# Fitting an antibody to a Streptomyces peptidoglycan-binding domain

This site mixes greasy leucines and aromatic rings on helices with arginines, aspartates and exposed loop backbone. A binder has to cover the former without stranding the polar groups beside them. The target is a peptidoglycan-binding domain-containing protein from Streptomyces, and the binder is an antibody Fv. All structures and outcomes here come from computation, not measurement.

Target: TPTPTPPAADPDGPGTLREGATGPEVTELQERLLRIPDVYRDGSTSGRYDPALTAAVARFQLWYGIRGDETGVYGNDTRLALESRTAPVVD

Starting antibody: VH: EVQLVESGGGLVQPGGSLRLSCAASGYNIDNYDLNWVRQAPGKGLEWVGDILPLLGYINYNQNFKDRFTISRDKSKNTAYLQMNSLRAEDTAVYYCAREPEITRPKFIIEYWGQGTLVTVSS VL: DIQMTQSPSSLSASVGDRVTITCRASESIYDLGMNFLNWFQQKPGKAPKLLIYSASKLQSGVPSRFSGSGSGTDFTLTISSLQPEDFATYYCHQNPKSTSAFGQGTKVEIK

This is the structural model for those sequences.
Amino acid sequence: TPTPTPPAADPDGPGTLREGATGPEVTELQERLLRIPDVYRDGSTSGRYDPALTAAVARFQLWYGIRGDETGVYGNDTRLALESRTAPVVD
Amino acid sequence: EVQLVESGGGLVQPGGSLRLSCAASGYNIDNYDLNWVRQAPGKGLEWVGDILPLLGYINYNQNFKDRFTISRDKSKNTAYLQMNSLRAEDTAVYYCAREPEITRPKFIIEYWGQGTLVTVSS
Amino acid sequence: DIQMTQSPSSLSASVGDRVTITCRASESIYDLGMNFLNWFQQKPGKAPKLLIYSASKLQSGVPSRFSGSGSGTDFTLTISSLQPEDFATYYCHQNPKSTSAFGQGTKVEIK
């Protein structure tokens, strides 16, 4: 019997997101990545963690020195770094 | 607006210790990668190590990892380079330097301090 | 660790000359769409100043006579028409994920 597909990211909060995840947390990730120069070219806000998003996350991790998460997986270190770099400016 | 000011350099005997400070202003030191780079008189630039407190990352040039320690004090917005077992070849100007703002990749060293001179001599 | 080798170690040139400095990495520093190669200018007694990042992108405020090219292991800094303020030492720099290295420098002197 084939091995089950891994479950989607935890829908109850800011958990790890990976290829196959869907929902508003993925949309937020996509929106934040579009604000970073050149990591998510031709990117979208589809709310679907597709292979293009996996590649964009991997590019962000490499270009910004994120070492604590699996490549292409939006884990805690990647989230902290991305949110820090894309936090709203309050004037 | 971003400013980095190194201090704590001076004359020290071989085998001695010295702690350099890098006082940061205009940003929160915890949020950006900060590098230590040195330059011996008449020589080129040599990377010593870096710290990114947000993620708990500290990295060292292999040549220094047994003698030098990088740290920071969040309340003083200051990074430190602790240098032990100093040798004559450690004589150099020591710079601290920070990565760029959000719009450019981390692996760029954009903001530099003025440097502080460490002289290791009998 | 990746070693960076610059050529030449020094050169003499006149104002208006085209100057070319090369930098070679001991292994490729291209990954996921980026060359991890920067160029710095340093004048005596001053901290280094960033000129070019990501091999070919011009830093804000740097004159357009500076340009960078190359990919993988071989990189070039070009000054198309040397000016009096360009007499300085130039360093290439790579900074992949966990370690960093500078080239030994190229001193550009007035002829």

Numbering is sequential along each chain. Antibody residues are marked heavy or light, and all others belong to the target. Each mutant is built on and compared with the reference, the best design so far.

## Heavy Y57S, light D31L and G33M

Heavy Tyr57 packs against Arg67 and hydrogen-bonds to Asp77 and the backbone of Arg67 and Gly68. Light Asp31 rests on Leu62, and light Gly33 grazes Trp63. Would these swaps be a gain or a loss for predicted binding?

A large loss. No reliable binding arrangement emerges. Serine is probably too short to replace tyrosine's bonds, though the other swaps may contribute.

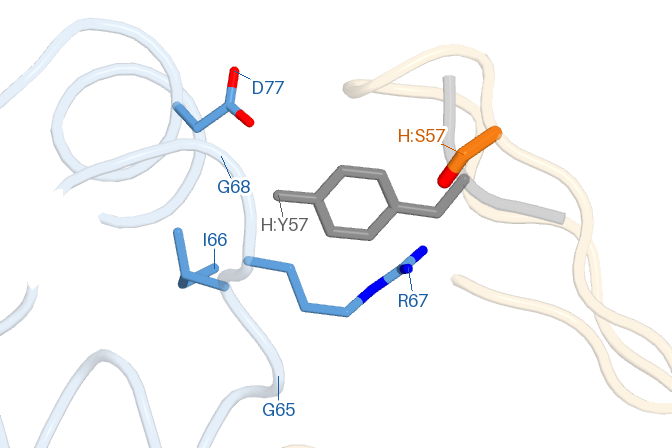
Heavy Y57S, overlaid on the reference pose near Arg67, Gly68 and Asp77, with old side chains gray, new ones orange and target residues blue. Throughout, dashed lines are the polar contacts of just the one model drawn; some don't hold up in repeat predictions, and the text doesn't count them.

## Heavy L55T, light D31S and K97T

Heavy Leu55 lies against Asp77 and Leu80, light Asp31 meets Leu62, and light Lys97 brushes Arg67. Do these swaps leave predicted affinity intact?

No, it drops sharply, and the antibody's placement becomes uncertain. Threonine may cover Leu80 poorly, but its effect cannot be separated from the others.

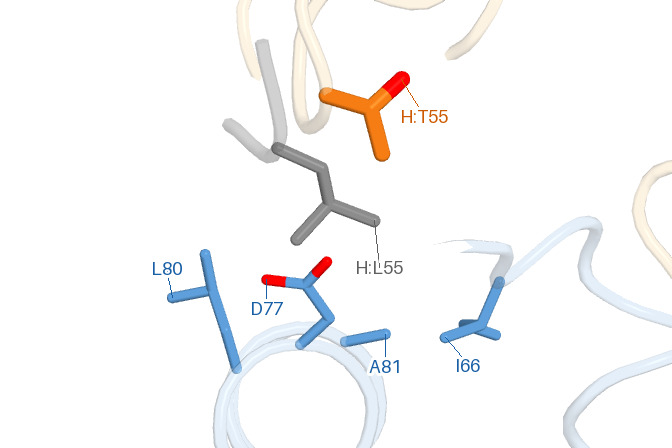
Heavy L55T beside Ile66, Asp77 and Leu80.

## Heavy F107P, light L32F and M34F

Heavy Phe107 and light Met34 pack against Trp63. Light Leu32 nestles against Ala58, Arg59 and Leu62, and its backbone hydrogen-bonds to Trp63. True or false: these swaps would boost predicted affinity.

False; it goes down. Heavy Pro107 only skims Tyr64, light Phe32 keeps just Leu62, and light Phe34 has no stable contact. Heavy Lys106 also slips off Tyr64. Uncovering Trp63 is a likely cost.

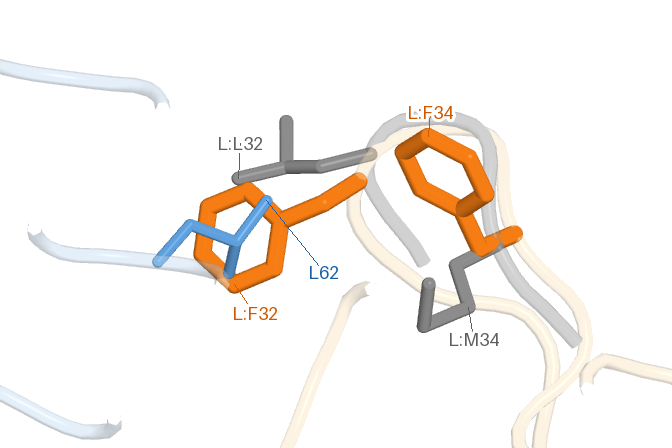
Light L32F and M34F near Leu62, with the old binder overlaid on the new pose.

## Heavy N31K, I102G and K106R

Heavy Asn31 grazes Ser84, and heavy Ile102 leans on Arg85. Heavy Lys106 packs against Tyr64 and pairs backbones with Trp63. Would these swaps make modelled binding worse or better?

Better, and this mutant becomes the reference. Heavy Lys31 still grazes Ser84, while heavy Gly102 hydrogen-bonds to Arg85 through its backbone. Heavy Arg106 keeps lysine's contacts and bonds to the Tyr64 backbone, despite Arg85's like charge nearby. Heavy Thr103 picks up Ile36 and Tyr64. A closer-fitting CDR-H3 may explain the shared gain.

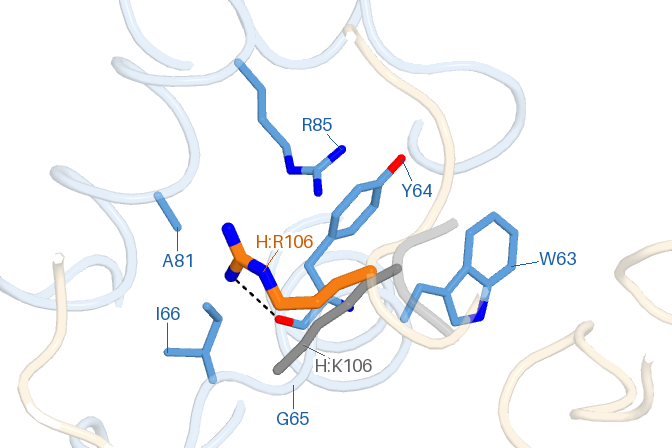
Heavy K106R beside Trp63, Tyr64 and Arg85.

## Heavy L55M and R106F, light M34L

Heavy Leu55 covers Asp77 and Leu80, heavy Arg106 holds Trp63 and Tyr64, and light Met34 touches Trp63. Is a gain or a loss in binding expected?

A large loss, with no dependable model of the complex. Phenylalanine lacks arginine's side-chain hydrogen-bond donors, and the other swaps may disturb packing despite staying hydrophobic.

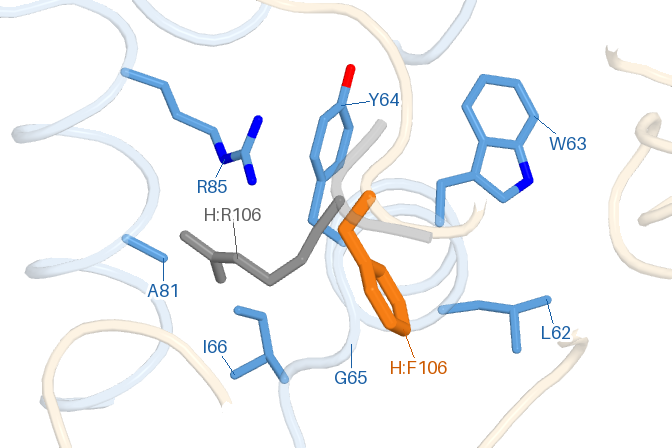
Heavy R106F near Trp63, Tyr64 and Arg85.

## Heavy L55R, R104N and P105D

Heavy Leu55 contacts Asp77 and Leu80, the heavy Arg104 backbone bonds to Arg85, and heavy Pro105 rests on Tyr64. Does computed affinity survive these swaps?

No, it falls steeply, and the binding position is unresolved. Putting charges where leucine and proline meet greasy surfaces is a plausible cause.

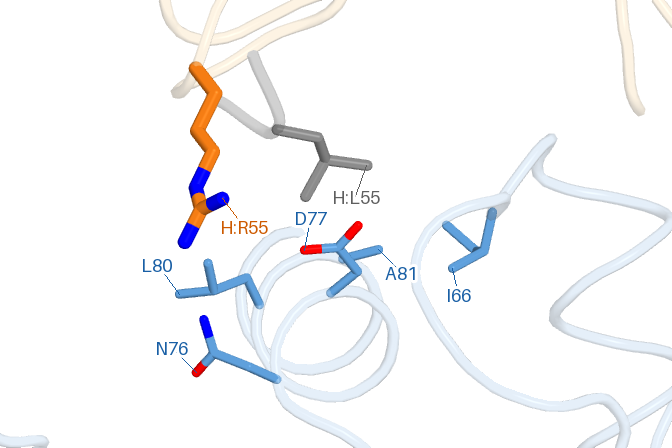
Heavy L55R, overlaid on the reference pose near Asp77 and Leu80.

## Heavy L52Y

Heavy Leu52, in CDR-H2, makes no lasting target contact. True or false: tyrosine here would raise predicted affinity.

True, it goes up, and this mutant becomes the reference. Heavy Tyr52 hydrogen-bonds to Arg85, while heavy Arg106 escapes that like charge and bonds to the Gly65 backbone. The longer, hydroxyl-tipped side chain apparently reaches a partner that leucine cannot.

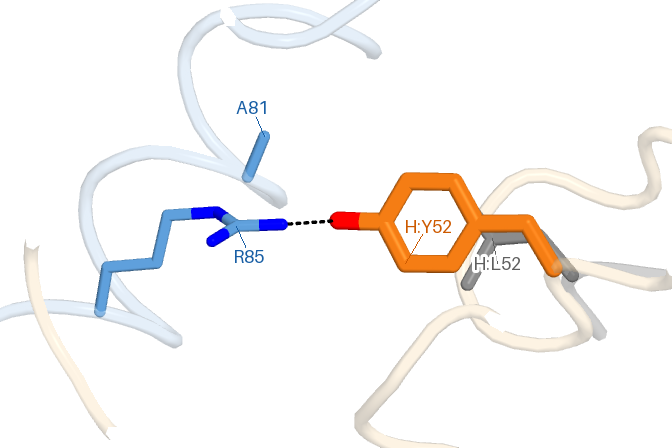
Heavy L52Y beside Ala81 and Arg85.

## Heavy Y57H and G102A, light D31Y

Heavy Tyr57 bonds to Arg67, Gly68 and Asp77, the heavy Gly102 backbone bonds to Arg85, and light Asp31 touches Leu62. Would these swaps worsen or improve modelled binding?

They worsen it. Heavy His57 packs against Arg67 but loses tyrosine's hydrogen bonds, the likeliest cause. Heavy Ala102 keeps its bond and adds packing on Arg85, light Tyr31 stays on Leu62, and heavy Leu55 gains Ile66.

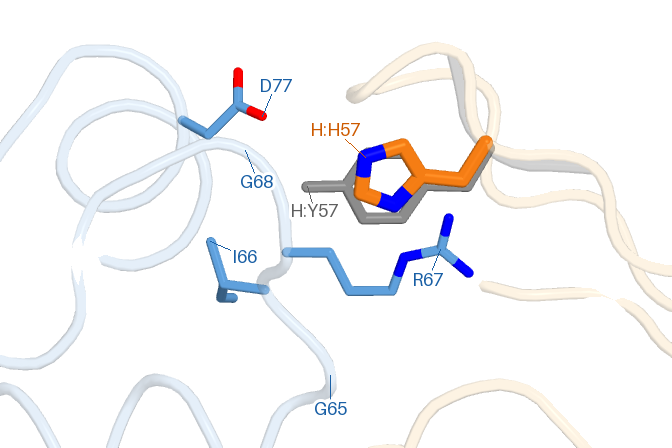
Heavy Y57H near Arg67, Gly68 and Asp77.

## Light G33E

Light Gly33, in CDR-L1, makes only glancing contact with Trp63. Would glutamate be a gain or a loss for predicted binding?

Neither one, so the reference stands. Light Glu33 forms a salt bridge with Arg41, but giving up water around both charges may cancel the benefit.

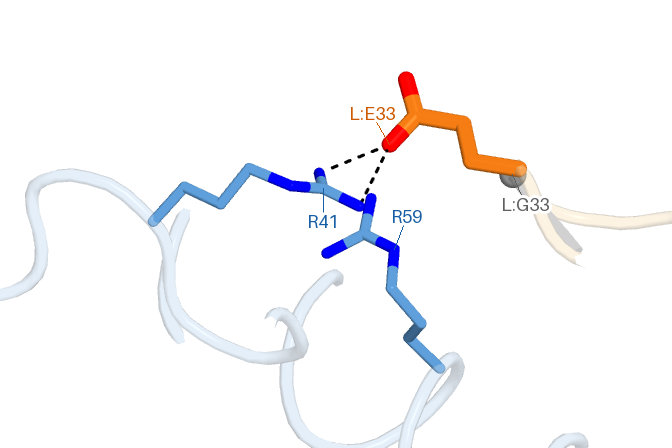
Light G33E with Arg41 and Arg59.

## Light F36I

Light Phe36 packs against Leu62 and Trp63. Does isoleucine leave expected affinity intact?

No, it drops. Light Ile36 holds neither residue. Being hydrophobic seems insufficient here without the ring's reach.

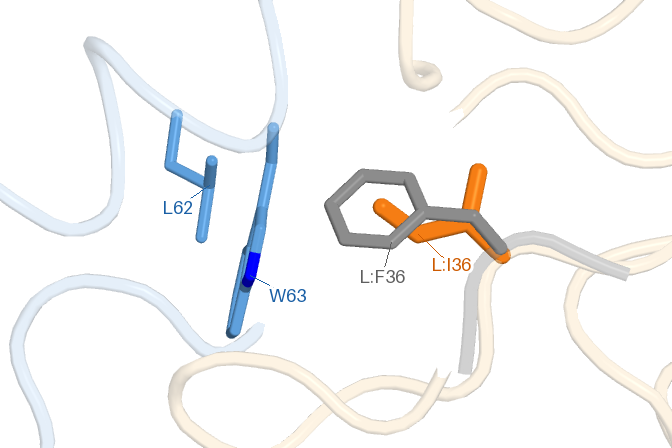
Light F36I beside Leu62 and Trp63.

## Heavy Y52L, G102A and P105S

Heavy Tyr52 and the heavy Gly102 backbone hydrogen-bond to Arg85, while heavy Pro105 lies against Trp63 and Tyr64. True or false: these swaps would strengthen predicted binding.

False; it weakens. Both bonds vanish, although heavy Ala102 packs against Arg85, and heavy Ser105 merely brushes Tyr64. Other contacts with Ile36, Gly65 and Arg67 also go. Undoing L52Y probably accounts for part of the loss.

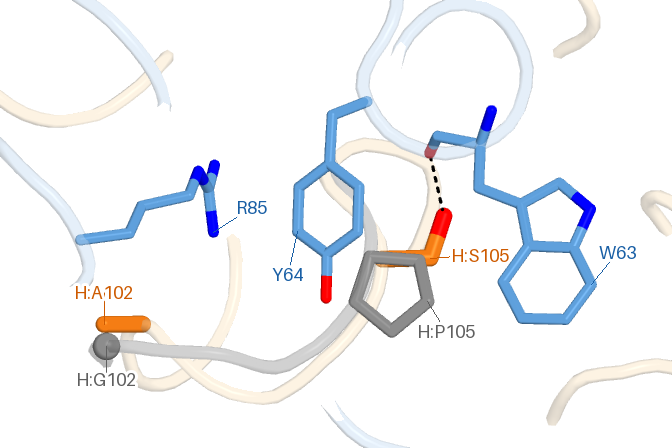
Heavy P105S and G102A near Trp63, Tyr64 and Arg85.

## Heavy L54Y and L55N, light L32F

Heavy Leu54 and Leu55 cover Leu80, the latter also touching Asp77. Light Leu32 meets Ala58, Arg59, Leu62 and Trp63. Would modelled binding get worse or better?

Much worse, with no trustworthy placement. Each swap removes a fitted leucine, so the damage may be spread across both patches.

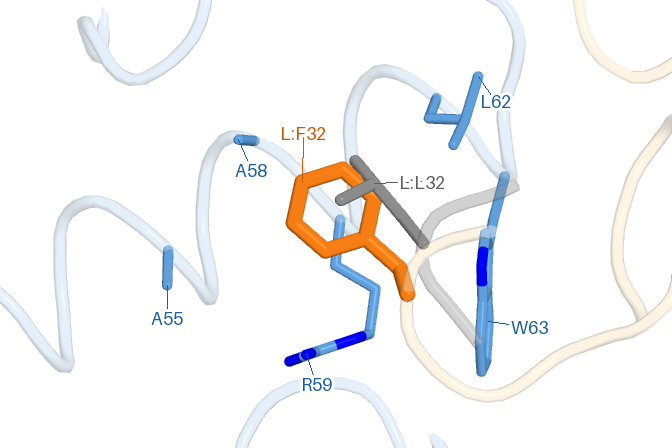
Light L32F near Ala58, Arg59, Leu62 and Trp63.

## Heavy Y52F and R106G, light L32Y

Heavy Tyr52 bonds to Arg85, heavy Arg106 engages Trp63 through Gly65, and light Leu32 sits against the helix bearing Leu62. Is the predicted result a gain or a loss?

A loss. Heavy Phe52, lacking the hydroxyl, only grazes Tyr64, and heavy Gly106 keeps just the backbone pairing with Trp63. Light Tyr32 touches Ala58, Leu62 and Thr71 but loses Arg59 and Trp63. Heavy Phe107 gains a hold on Trp63, apparently too little to offset these losses and others at Arg67.

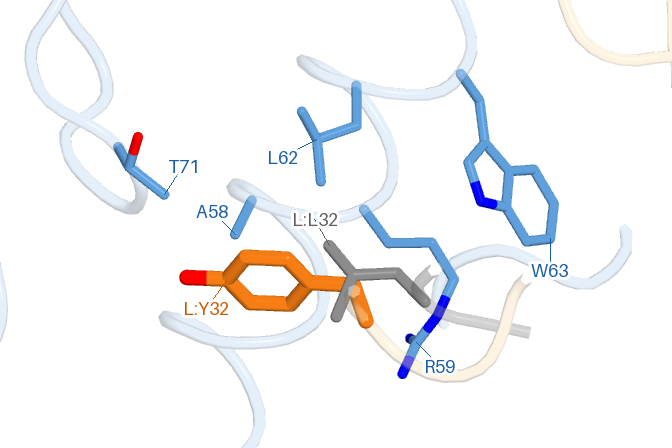
Light L32Y near Ala58, Leu62 and Thr71.

## Heavy D33Y, I108G and I109L

Heavy Asp33, in CDR-H1, and heavy Ile108 and Ile109, in CDR-H3, have no stable target contacts. Do these swaps leave predicted affinity unchanged?

No, it increases, making this mutant the reference. Heavy Tyr33 packs against Gly65 and hydrogen-bonds to its backbone and to Arg67. Heavy Leu55 gains Ile66, while heavy Arg106 gives up its bonds to the Tyr64 and Gly65 backbone. Tyrosine is the likeliest contributor, though heavy Gly108 and Leu109, still out of contact, could reshape their loop.

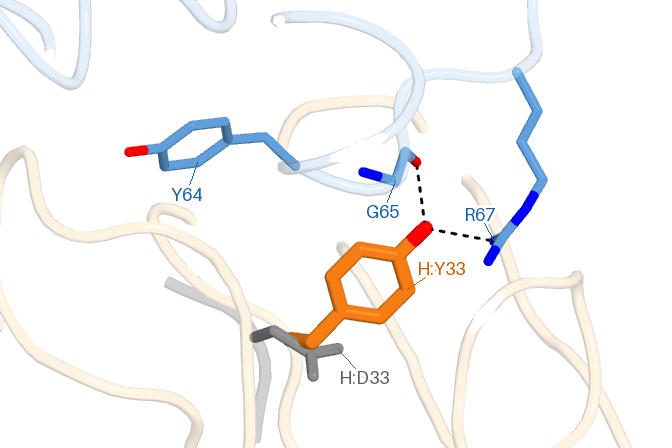
Heavy D33Y beside Gly65 and Arg67.

## Heavy G56L, light P96H and K97G

Heavy Gly56 has no steady contact, light Pro96 skims Leu62, and the light Lys97 backbone bonds to Arg67. True or false: these swaps would boost computed affinity.

False; it falls a long way, and no convincing complex appears. These sparse contacts hardly explain that, but exchanging glycines and proline may distort the loops.

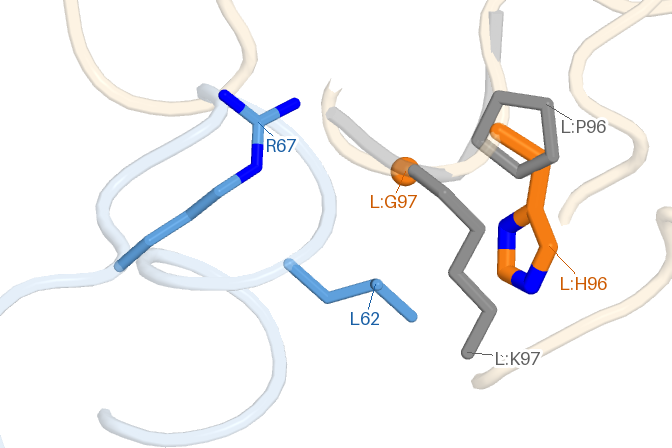
Light P96H and K97G, overlaid on the reference pose near Leu62 and Arg67.

## The resulting design

The best design carries heavy N31K, D33Y, L52Y, I102G, K106R, I108G and I109L, with the light chain unchanged. It is predicted to bind far better than the starting antibody, through a confidently modelled interface.

Final antibody: VH: EVQLVESGGGLVQPGGSLRLSCAASGYNIDKYYLNWVRQAPGKGLEWVGDIYPLLGYINYNQNFKDRFTISRDKSKNTAYLQMNSLRAEDTAVYYCAREPEGTRPRFGLEYWGQGTLVTVSS VL: DIQMTQSPSSLSASVGDRVTITCRASESIYDLGMNFLNWFQQKPGKAPKLLIYSASKLQSGVPSRFSGSGSGTDFTLTISSLQPEDFATYYCHQNPKSTSAFGQGTKVEIK

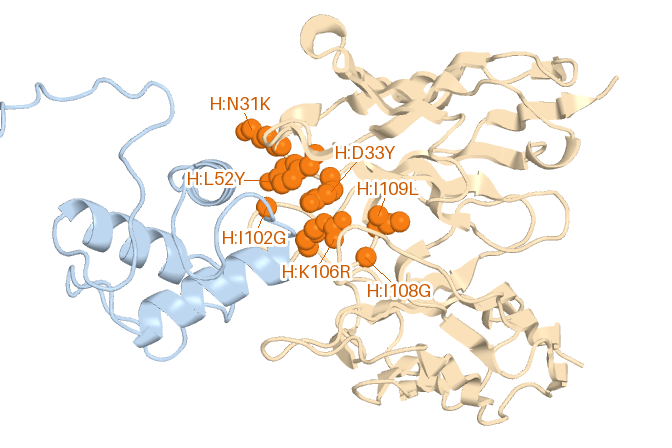
The final complex, with the target pale blue, the binder pale orange and changed side chains as orange spheres.

## What this target wants

The predictions favor close hydrophobic cover for Leu62, Trp63 and Tyr64, supplied by light Leu32, Met34 and Phe36 and heavy Pro105 and Phe107. Heavy Arg106 adds packing and a backbone pairing, while heavy Leu54 and Leu55 cover Leu80.

Polar patches appear to suit tyrosine, which offers both a ring and a hydroxyl. Heavy Tyr33 and Tyr57 engage the Gly65–Gly68 loop, with the latter also reaching Asp77. Heavy Tyr52 helps when introduced, although its Arg85 bond is not among the final model's contacts. Salt bridges join heavy Glu99 to Arg85 and light Lys57 to Asp38, but adding one at light position 33 brings no predicted gain.

The predictions argue against shortening light Phe36 to isoleucine. They also disfavor aromatic rings at light position 32, alanine for heavy Gly102, and replacing heavy Leu55 or Tyr57, though these warnings rest only on combined swaps.